# A minibinder against the SMI1-KNR4 protein of Agreia pratensis

A phenylalanine on one of the target's helices offers a broad aromatic face in an otherwise largely polar site. The target is the SMI1-KNR4 cell-wall protein of Agreia pratensis, possibly one domain of it, and the binder is a helical protein of 64 residues. Every complex here is a computed model, and every binding outcome a prediction rather than a measurement.

Target sequence: MTYSDLAALLRGLPDAEFGSGASEDDISQAEGLIGPLVGEYRSFLEEFGWANIRHLEIFGLGDGTTTANDLVKTTLFERSYGRIPHLVPVENIGTGDLCCVRQVPGTLYDSPVILSPLDSGEADYIEDREGFAHWLIERVKNII

Starting binder: MQEFLREYLENAAAKALRFPPTSDDYRAAREKFERNVEHYKRIPDLAEVAEEVYRVGREEMERQ

The two are predicted to dock like this:
């Protein structure tokens, strides 16, 4: 239900740009490089690929990605200097912090969205307890 | 690594330039670009690239 609410919201946005969705091969290749892609973010990758929603840029996969929004390239780059070794970034927010999801399948719920602070002395924390779909719905509502 | 960062930051600046300079979207995108530049300037191997892209990007933003 929550992912369906996200998908309906995104499809209704007049000025948003999306990819055409990532194939199973695209996702499998990404998983070989950066680890598992699961939950609502995986569903987003399958249906939309990536998203540009006004100034928001959601990292993703598939046709039309650039260096700046390619999930694999961005993840590997950030990990190359020790950042987010066990998380997958979905957006670099305006503070330089990364919003991320976990790579371990959840039990009863999708993974929460985790904020990885820019300051290396600060610990990661839960940005959204409900998960990717709820987090992105709220992000979009805050900019329209 | 340096090549990736150059492209990444150039795309961030280009994103900001897609919006009208008076818009909330421009302000948010410019802030994001500037914050990312400041982050990577603190990483020794990346600082020079980050400063160069900032200079070019800021000059382009000031022209509009």
């Amino acid at each position: 239900m929550t992912y369906s609410d996200l998908a309906a919201l995104l499809r209704g946005l007049p000025d948003a740009e999306f990819g055409s969705g990532a194939s199973e091969d695209d996702i499998s290749q990404a998983e070989g490089l950066i680890g598992p892609l699961v939950g609502e973010y995986r569903s987003f990758l399958e249906e939309f690929g990536w998203a540009n929603i006004r100034h928001l840029e959601i990292f993703g996969l598939g046709d039309g990605t650039t260096t700046a929004n390619d999930l694999v390239k961005t993840t590997l780059f950030e990990r190359s200097y020790g950042r987010i070794p066990h998380l997958v970034p979905v957006e670099n927010i305006g503070t330089g912090d990364l919003c991320c999801v976990r790579q371990v399948p959840g039990t009863l719920y999708d993974s929460p969205v985790i904020l990885s602070p820019l300051d290396s002395g600060e610990a990661d924390y839960i940005e959204d307890r409900e998960g990717f779909a709820h987090w992105l719905i709220e992000r979009v509502k805050n900019i329209i | 690594m340096q090549e990736f960062l150059r492209e990444y930051l150039e795309n961030a600046a280009a994103k900001a330039l897609r919006f009208p300079p008076t818009s909330d979207d421009y302000r948010a995108a410019r802030e994001k670009f500037e914050r990312n530049v400041e982050h990577y300037k603190r990483i020794p191997d990346l600082a020079e690239v980050a400063e160069e892209v900032y200079r070019v990007g800021r000059e382009e933003m000031e022209r509009q």

That phenylalanine is target Phe77, which binder Met1, Phe4, Leu5, Tyr40 and Leu46 surround at the start. The binder's first helix runs past the target's Thr67 and Ala68 toward Arg54 and His55, while its second lies along target Asn92 to Thr95.

Each mutant is built from and compared with the reference, the best design so far. Residues belong to the binder unless marked as the target's.

## 1. Phe4→Glu

Predicted binding after Phe4→Glu deteriorates. In the reference, this first-helix ring rests against target Thr67, Lys73, Thr74 and Phe77. The mutant has no reliable placement, but a carboxylate is plausibly a poor substitute for a broad nonpolar surface here.

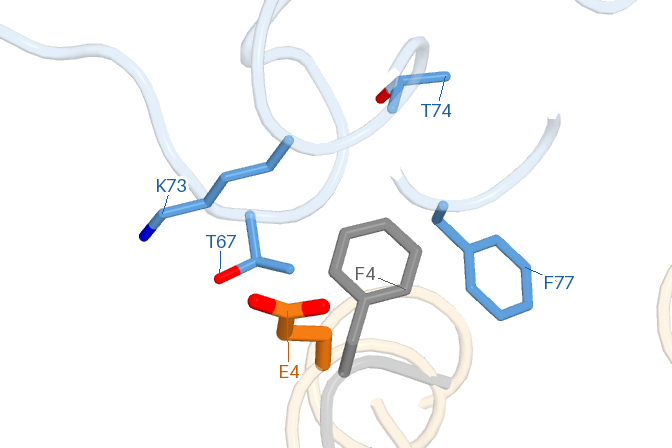
Phe4→Glu near target Thr67, Lys73, Thr74 and Phe77, with the old side chain gray, the new one orange and target residues blue. The close-ups each come from a single predicted structure, whose polar contacts are dashed; the text counts only contacts that most of the models share.

## 2. Lys15→Phe

For binding to the target, Lys15→Phe is predicted to be highly beneficial. The first-helix lysine touches target His55 and hydrogen-bonds to the Arg54 backbone. Phenylalanine gives up that bond but spreads across target Asn52, His55 and Glu57, while Lys32 gains a salt bridge to that glutamate. A flat ring probably covers this patch better than a flexible chain. The mutant becomes the reference.

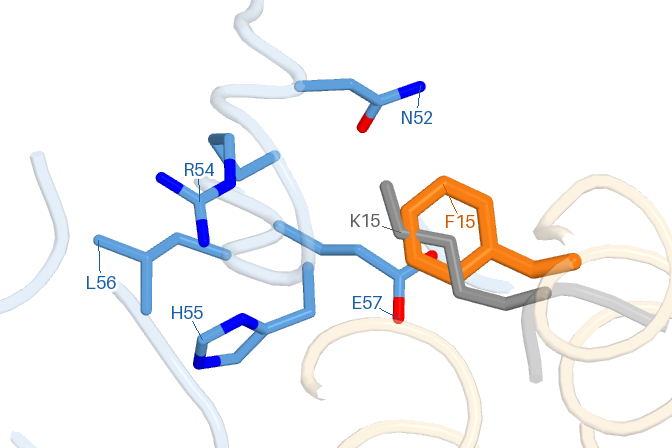
Lys15→Phe beside target Asn52, Arg54, His55 and Glu57.

## 3. Tyr8→Thr, Asn36→Gln

The predicted effect of Tyr8→Thr with Asn36→Gln is that binding gets weaker. On the first helix, the shorter threonine keeps target Ala68 but no longer reaches Thr67. On the second, glutamine only grazes target Asn92, to which the asparagine hydrogen-bonds. Either loss could be responsible, and neither edit is kept.

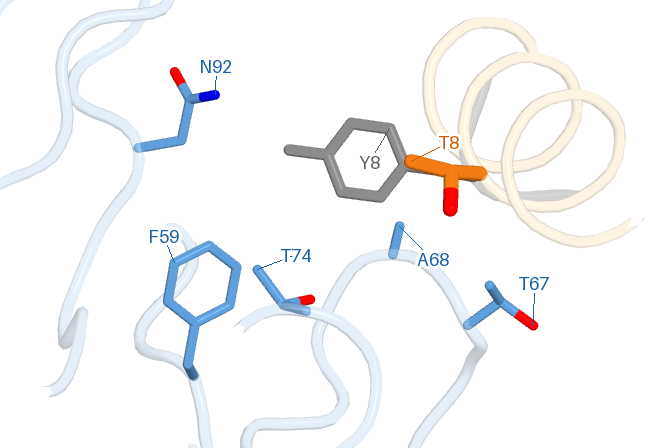
Tyr8→Thr near target Thr67, Ala68, Thr74 and Asn92.

## 4. Phe4→Leu, Phe15→Met, Asn36→Ser, His39→Tyr

Modelled binding after Phe4→Leu, Phe15→Met, Asn36→Ser and His39→Tyr deteriorates sharply. The edits remove the rings at 4 and 15, shorten the partner of target Asn92 and enlarge the second-helix residue against target Leu118. With no dependable model of the complex, the cause stays open. The reference stands.

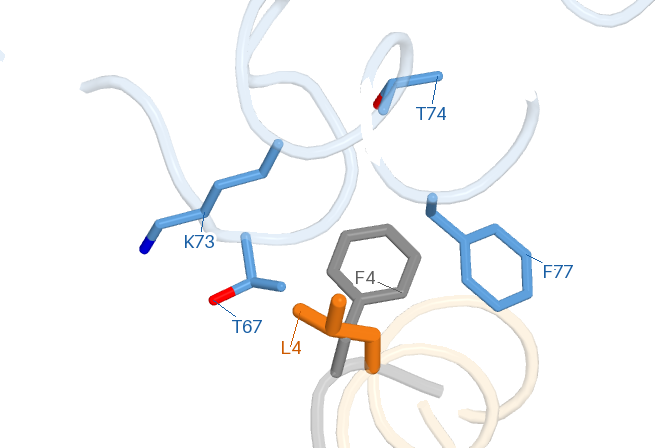
Phe4→Leu among target Thr67, Lys73, Thr74 and Phe77.

## 5. Met1→Asn, Asn11→Gln

Together, Met1→Asn and Asn11→Gln are predicted to be harmful. The N-terminal methionine lies on target Phe77 and Tyr81, whereas asparagine hardly reaches Phe77. Asp45 and Leu46 also lose target Tyr81. On the first helix, Gln11 extends the contact with target Ala68 by hydrogen-bonding to Thr66 and the backbone of Thr67 and Ala68. Losses around the aromatic pair may outweigh those bonds, and the mutant is dropped.

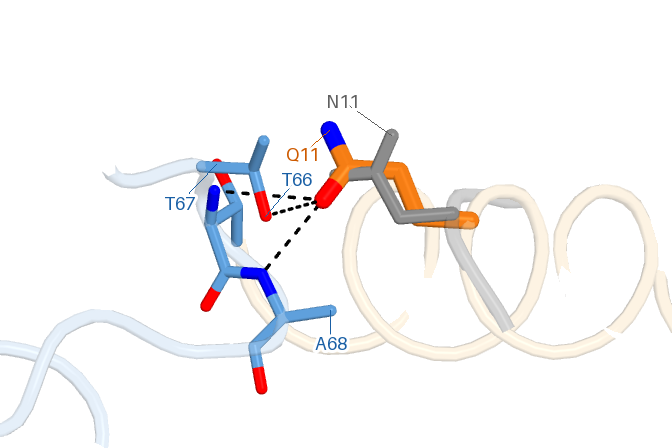
Asn11→Gln beside target Thr66, Thr67 and Ala68.

## 6. Asn11→Gln, Ala12→Gly, Glu31→Thr, Arg55→Glu

Binding is expected to get stronger with Asn11→Gln, Ala12→Gly, Glu31→Thr and Arg55→Glu. Gln11 again hydrogen-bonds along target Thr66 to Ala68, its extra methylene apparently bringing the amide within reach of the loop. Positions 12 and 55 have no lasting target contact, and 31 only brushes target Gly94, before or after. Glutamine offers the most visible explanation, but it is not tested alone. All four edits enter the reference.

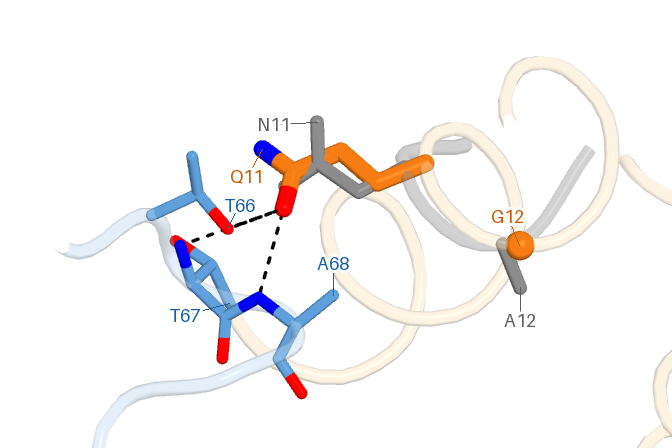
Asn11→Gln and Ala12→Gly near target Thr66, Thr67 and Ala68.

## 7. Phe15→Tyr, Tyr40→Val

After Phe15→Tyr and Tyr40→Val, predicted binding is much poorer. Tyr15 keeps the phenylalanine's contacts and adds a hydrogen bond to the backbone of target Arg54. On the second helix, Val40 loses both the tyrosine's packing against target Phe77 and its hydrogen bond to Glu78. That points toward position 40 without proving it. Both edits are discarded.

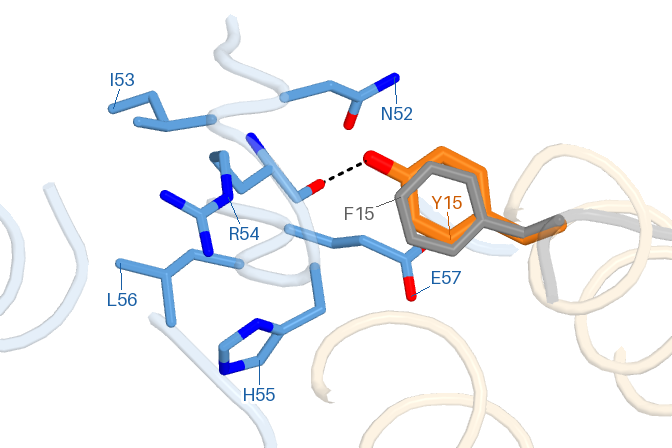
Phe15→Tyr against the target stretch from Asn52 to Glu57.

## 8. Phe4→Leu, Glu7→Gly

In the model, Phe4→Leu with Glu7→Gly is very harmful to binding. Leucine loses target Lys73, Thr74 and Phe77, and glycine cannot make the glutamate's hydrogen bond to target Thr67. Both scarcely touch that threonine, and Gln11 loses its bonds to target Thr66 and Thr67. The first helix seems to loosen its hold, perhaps also because glycine favors helices poorly. Neither edit is kept.

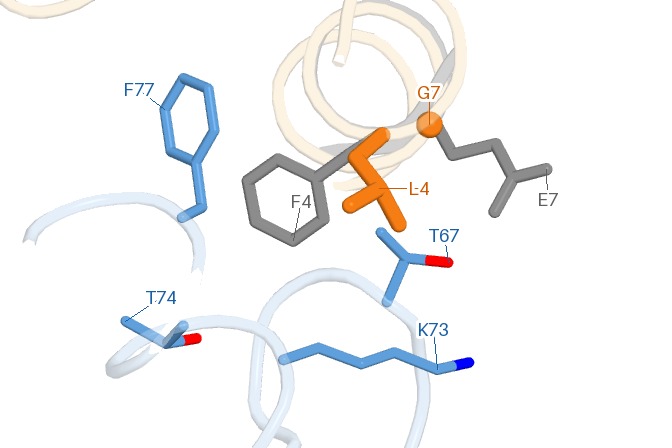
Phe4→Leu and Glu7→Gly near target Thr67, Lys73, Thr74 and Phe77.

## 9. Asp25→Leu

Asp25→Leu is expected to make binding much weaker. This second-helix aspartate forms a salt bridge with target Arg54 and a hydrogen bond with His55. Leucine merely rests against the arginine, and Phe19 loses contact with both target residues. The carboxylate appears to hold this end of the interface together, so it stays.

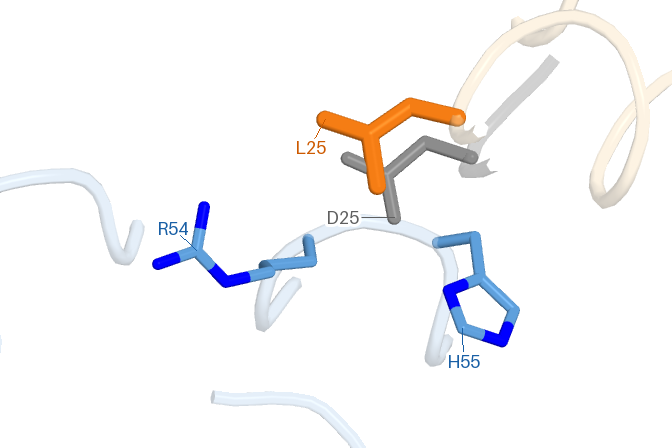
Asp25→Leu facing target Arg54 and His55.

## 10. Phe4→Glu, Gln11→Arg, Asn36→Ala, His39→Arg

Computed binding after Phe4→Glu, Gln11→Arg, Asn36→Ala and His39→Arg deteriorates greatly. Glu4 retains only target Phe77, Arg11 makes none of the glutamine's hydrogen bonds, and Ala36 trades target Asn92 for a backbone bond to Gly94. Arg39 gains a salt bridge to target Asp97 and a bond to the Thr95 backbone, which apparently do not compensate. The reference is unchanged.

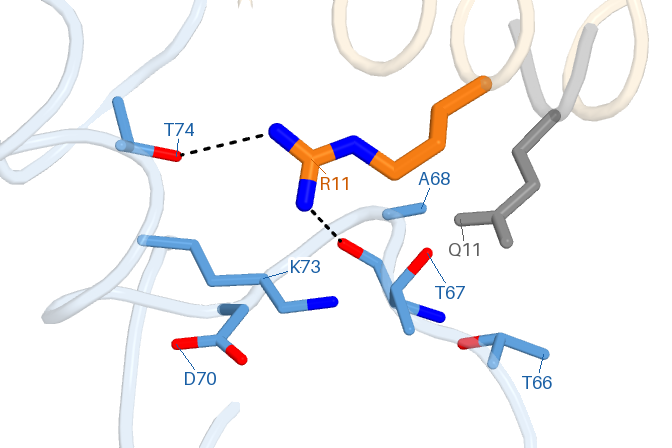
Gln11→Arg near target Thr66, Thr67, Ala68 and Asp70.

## 11. Met1→Val

For binding, Met1→Val is predicted to be harmful. Valine still touches target Phe77 but loses Tyr81, probably because the short, branched side chain cannot span both rings. Methionine remains in the reference.

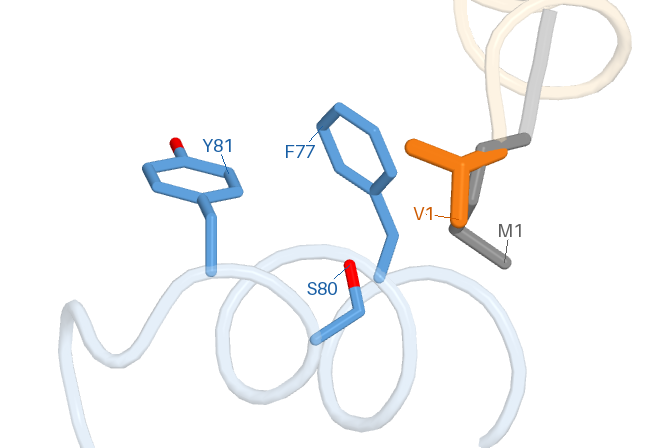
Met1→Val beside target Phe77, Ser80 and Tyr81.

## 12. Phe19→His, Lys32→Arg, Asn36→Arg, Tyr40→Trp

The computed effect of Phe19→His, Lys32→Arg, Asn36→Arg and Tyr40→Trp is that binding gets far weaker. The edits alter the loop residue covering target Arg54 and His55 and enlarge the second-helix residues facing target Asn92 and Phe77. Crowding is possible, but the mutant cannot be placed with confidence, so contacts give no answer. It is set aside.

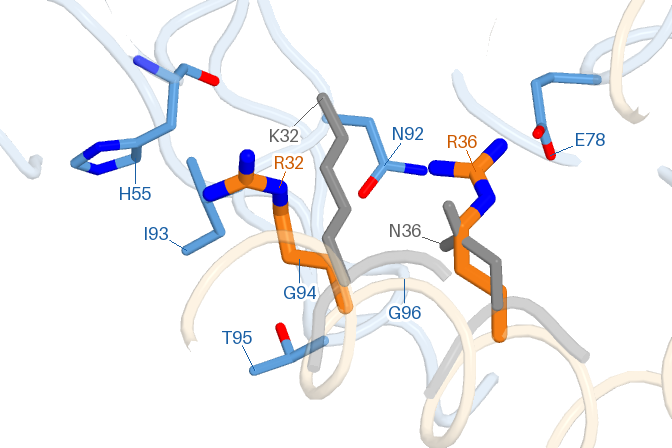
Lys32→Arg and Asn36→Arg near target His55, Glu78 and Asn92 to Gly96, with the mutant laid onto the reference's pose.

## 13. Lys32→Tyr, Tyr40→Thr

Predicted binding after Lys32→Tyr and Tyr40→Thr falls steeply. Lys32 pairs with target Glu57 and hydrogen-bonds to the Asn92 backbone, while Tyr40 engages target Phe77 and Glu78. The mutant's position is uncertain, although losing the charge at 32 or the ring at 40 could each matter. Neither edit goes forward.

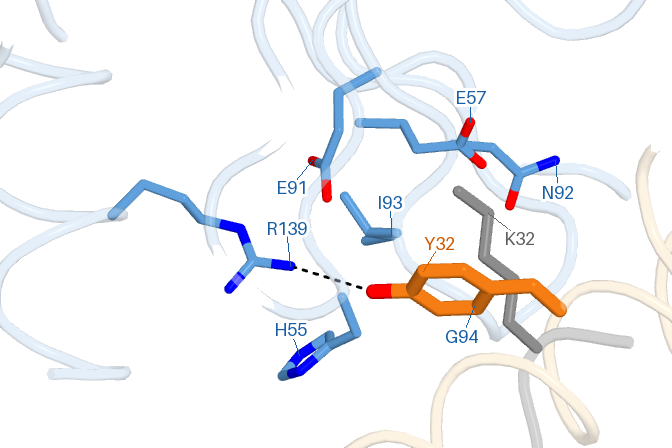
Lys32→Tyr near target His55, Glu57, Asn92 and Gly94.

## 14. Met1→Leu, Phe4→Ile, Glu7→Asp, Asp45→Glu

Met1→Leu, Phe4→Ile, Glu7→Asp and Asp45→Glu are together expected to be very harmful. Leu1 and Ile4 keep only target Phe77, and Asp7 no longer hydrogen-bonds to target Thr67. On the third helix, Glu45 loses the aspartate's bond to target Tyr81. Each edit preserves chemical class yet sheds contacts, suggesting that length and shape matter too. The reference stands.

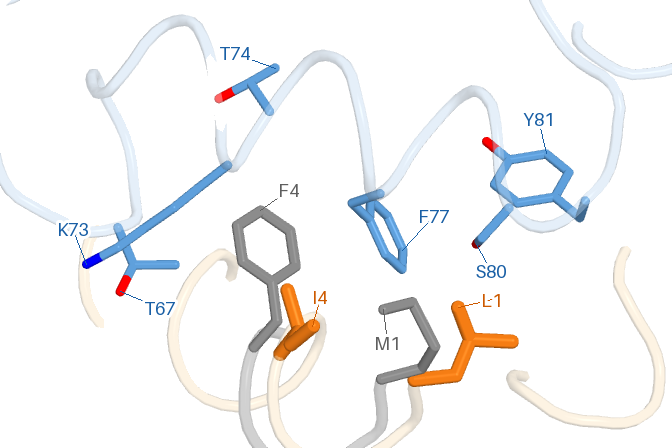
Phe4→Ile and Met1→Leu near target Thr67, Lys73, Phe77 and Tyr81.

## 15. Leu46→Ile

Leu46→Ile is predicted to make binding much weaker. The third-helix leucine contacts target Phe77 and Tyr81. Isoleucine keeps only Phe77, and neighboring Asp45 loses its hydrogen bond to target Tyr81. Moving the branch closer to the backbone seems to spoil the fit against the tyrosine, and leucine stays.

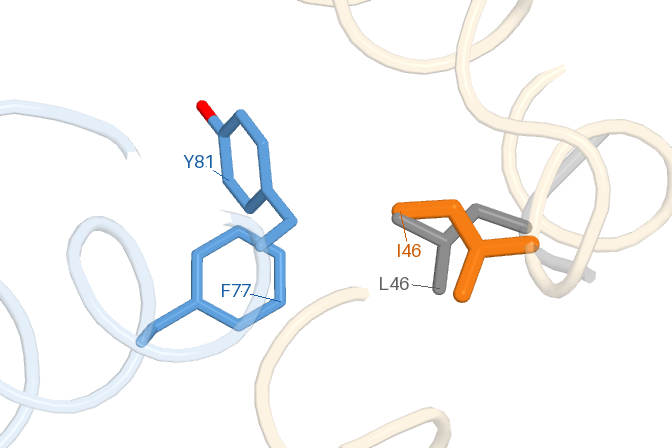
Leu46→Ile against target Phe77 and Tyr81.

## 16. Met1→Asn, Leu5→Ala

Modelled binding after Met1→Asn and Leu5→Ala improves. Asn1 keeps contact with target Phe77 and Tyr81 and adds hydrogen bonds to Ser80 and Tyr81. Ala5, on the first helix, gives up target Phe77, and Tyr40 loses its bond to target Glu78. Asn1 makes no such bonds in mutant 5, so the smaller residue at 5 may give it room, though the backgrounds differ elsewhere too. The pair enters the reference.

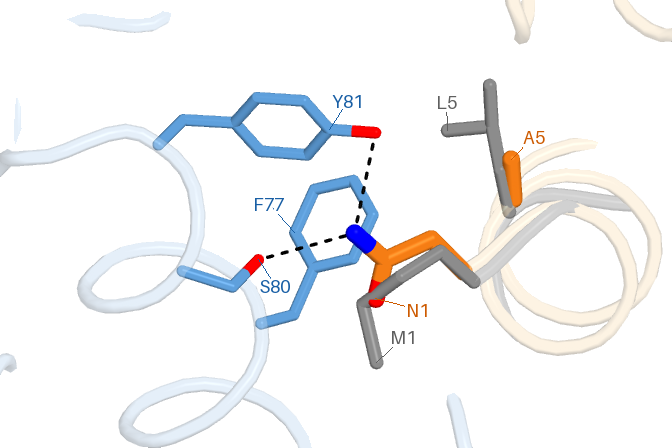
Met1→Asn and Leu5→Ala beside target Phe77, Ser80 and Tyr81.

## 17. Phe15→Leu

For binding to the target, Phe15→Leu is predicted to be detrimental. Leucine retains target His55 and Glu57 but misses Asn52. Hydrophobicity alone seems insufficient without the ring's breadth, and phenylalanine is kept.

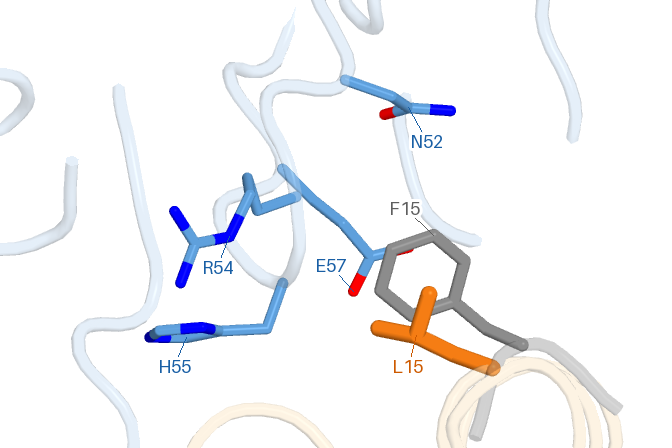
Phe15→Leu near target Asn52, Arg54, His55 and Glu57.

## 18. Phe19→Tyr, Asp25→Trp, Lys32→Arg, Leu46→His

With Phe19→Tyr, Asp25→Trp, Lys32→Arg and Leu46→His, binding is predicted to get far weaker. No trustworthy placement emerges. The edits remove the charge facing target Arg54 and the leucine against target Phe77 and Tyr81. Single edits show both positions to be sensitive, but blame cannot be divided here. The mutant is dropped.

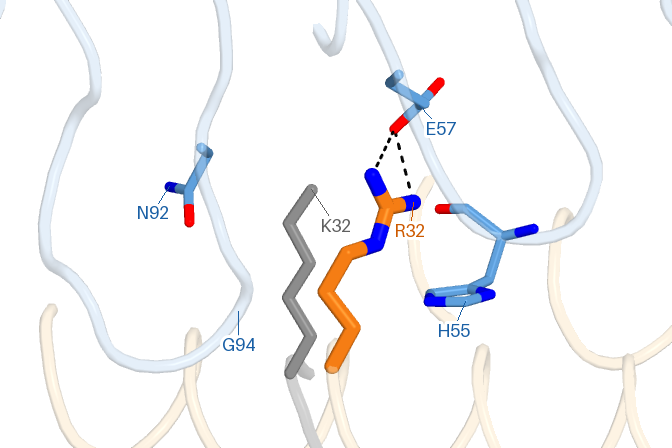
Lys32→Arg near target His55, Glu57, Asn92 and Gly94.

## 19. Lys32→Val

Predicted binding after Lys32→Val deteriorates. Valine still touches target Gly94 but loses the salt bridge to Glu57 and all contact with Asn92. Lysine's reach and terminal charge probably both contribute, and it is retained.

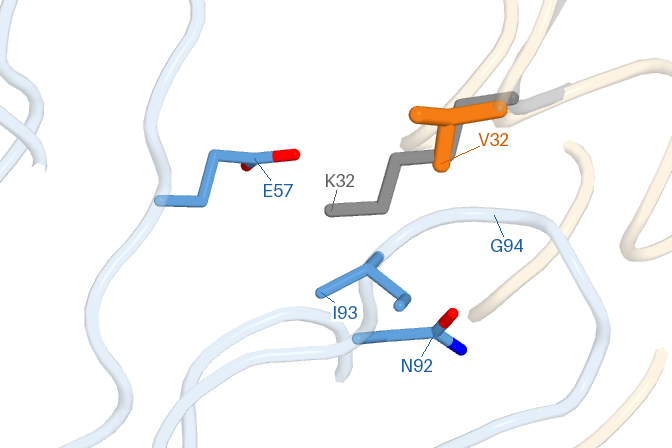
Lys32→Val near target Glu57, Asn92, Ile93 and Gly94.

## The final design

Mutant 16 is the best overall, with a confidently modelled interface and predicted binding far better than the start's. It carries Met1→Asn, Leu5→Ala, Asn11→Gln, Ala12→Gly, Lys15→Phe, Glu31→Thr and Arg55→Glu.

Final binder: NQEFAREYLEQGAAFALRFPPTSDDYRAARTKFERNVEHYKRIPDLAEVAEEVYEVGREEMERQ

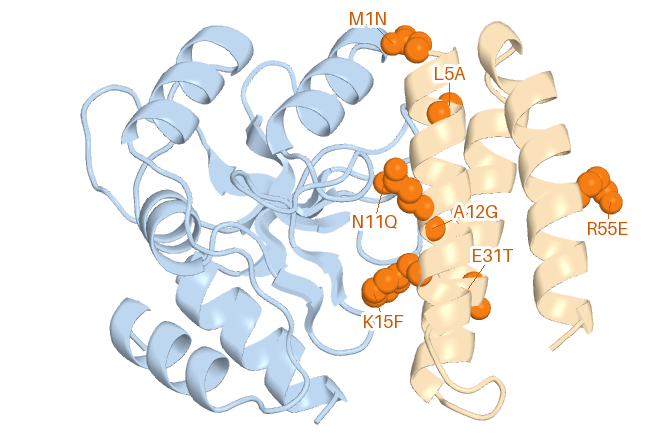
The final complex, with the target pale blue, the binder pale orange and side chains that differ from the start as orange spheres.

## What this target wants from a binder

Around target Phe77 and Tyr81, the predictions favor closely fitted shapes: phenylalanine at binder position 4, which also reaches target Thr67, Lys73 and Thr74, and leucine at 46. Position 1 does best when it reaches both target rings, and asparagine is favored there in combination with Ala5. Tyr40 and Asp45 look worth keeping, although they are only ever changed alongside other residues.

Around target Arg54 and His55, the predictions favor phenylalanine at 15, aspartate at 25 to pair with the arginine, and lysine at 32 to link target Glu57 and Asn92. Evidence from combined edits also supports hydrogen-bonding side chains of the right length: Glu7 and Gln11 for the target's Thr66 to Ala68 loop, and Asn36 for target Asn92.

The models disfavor replacing the ring at 4 or 15 with a smaller side chain, putting a β-branched residue at 1 or 46, and exchanging the charge at 25 or 32 for a hydrophobic group.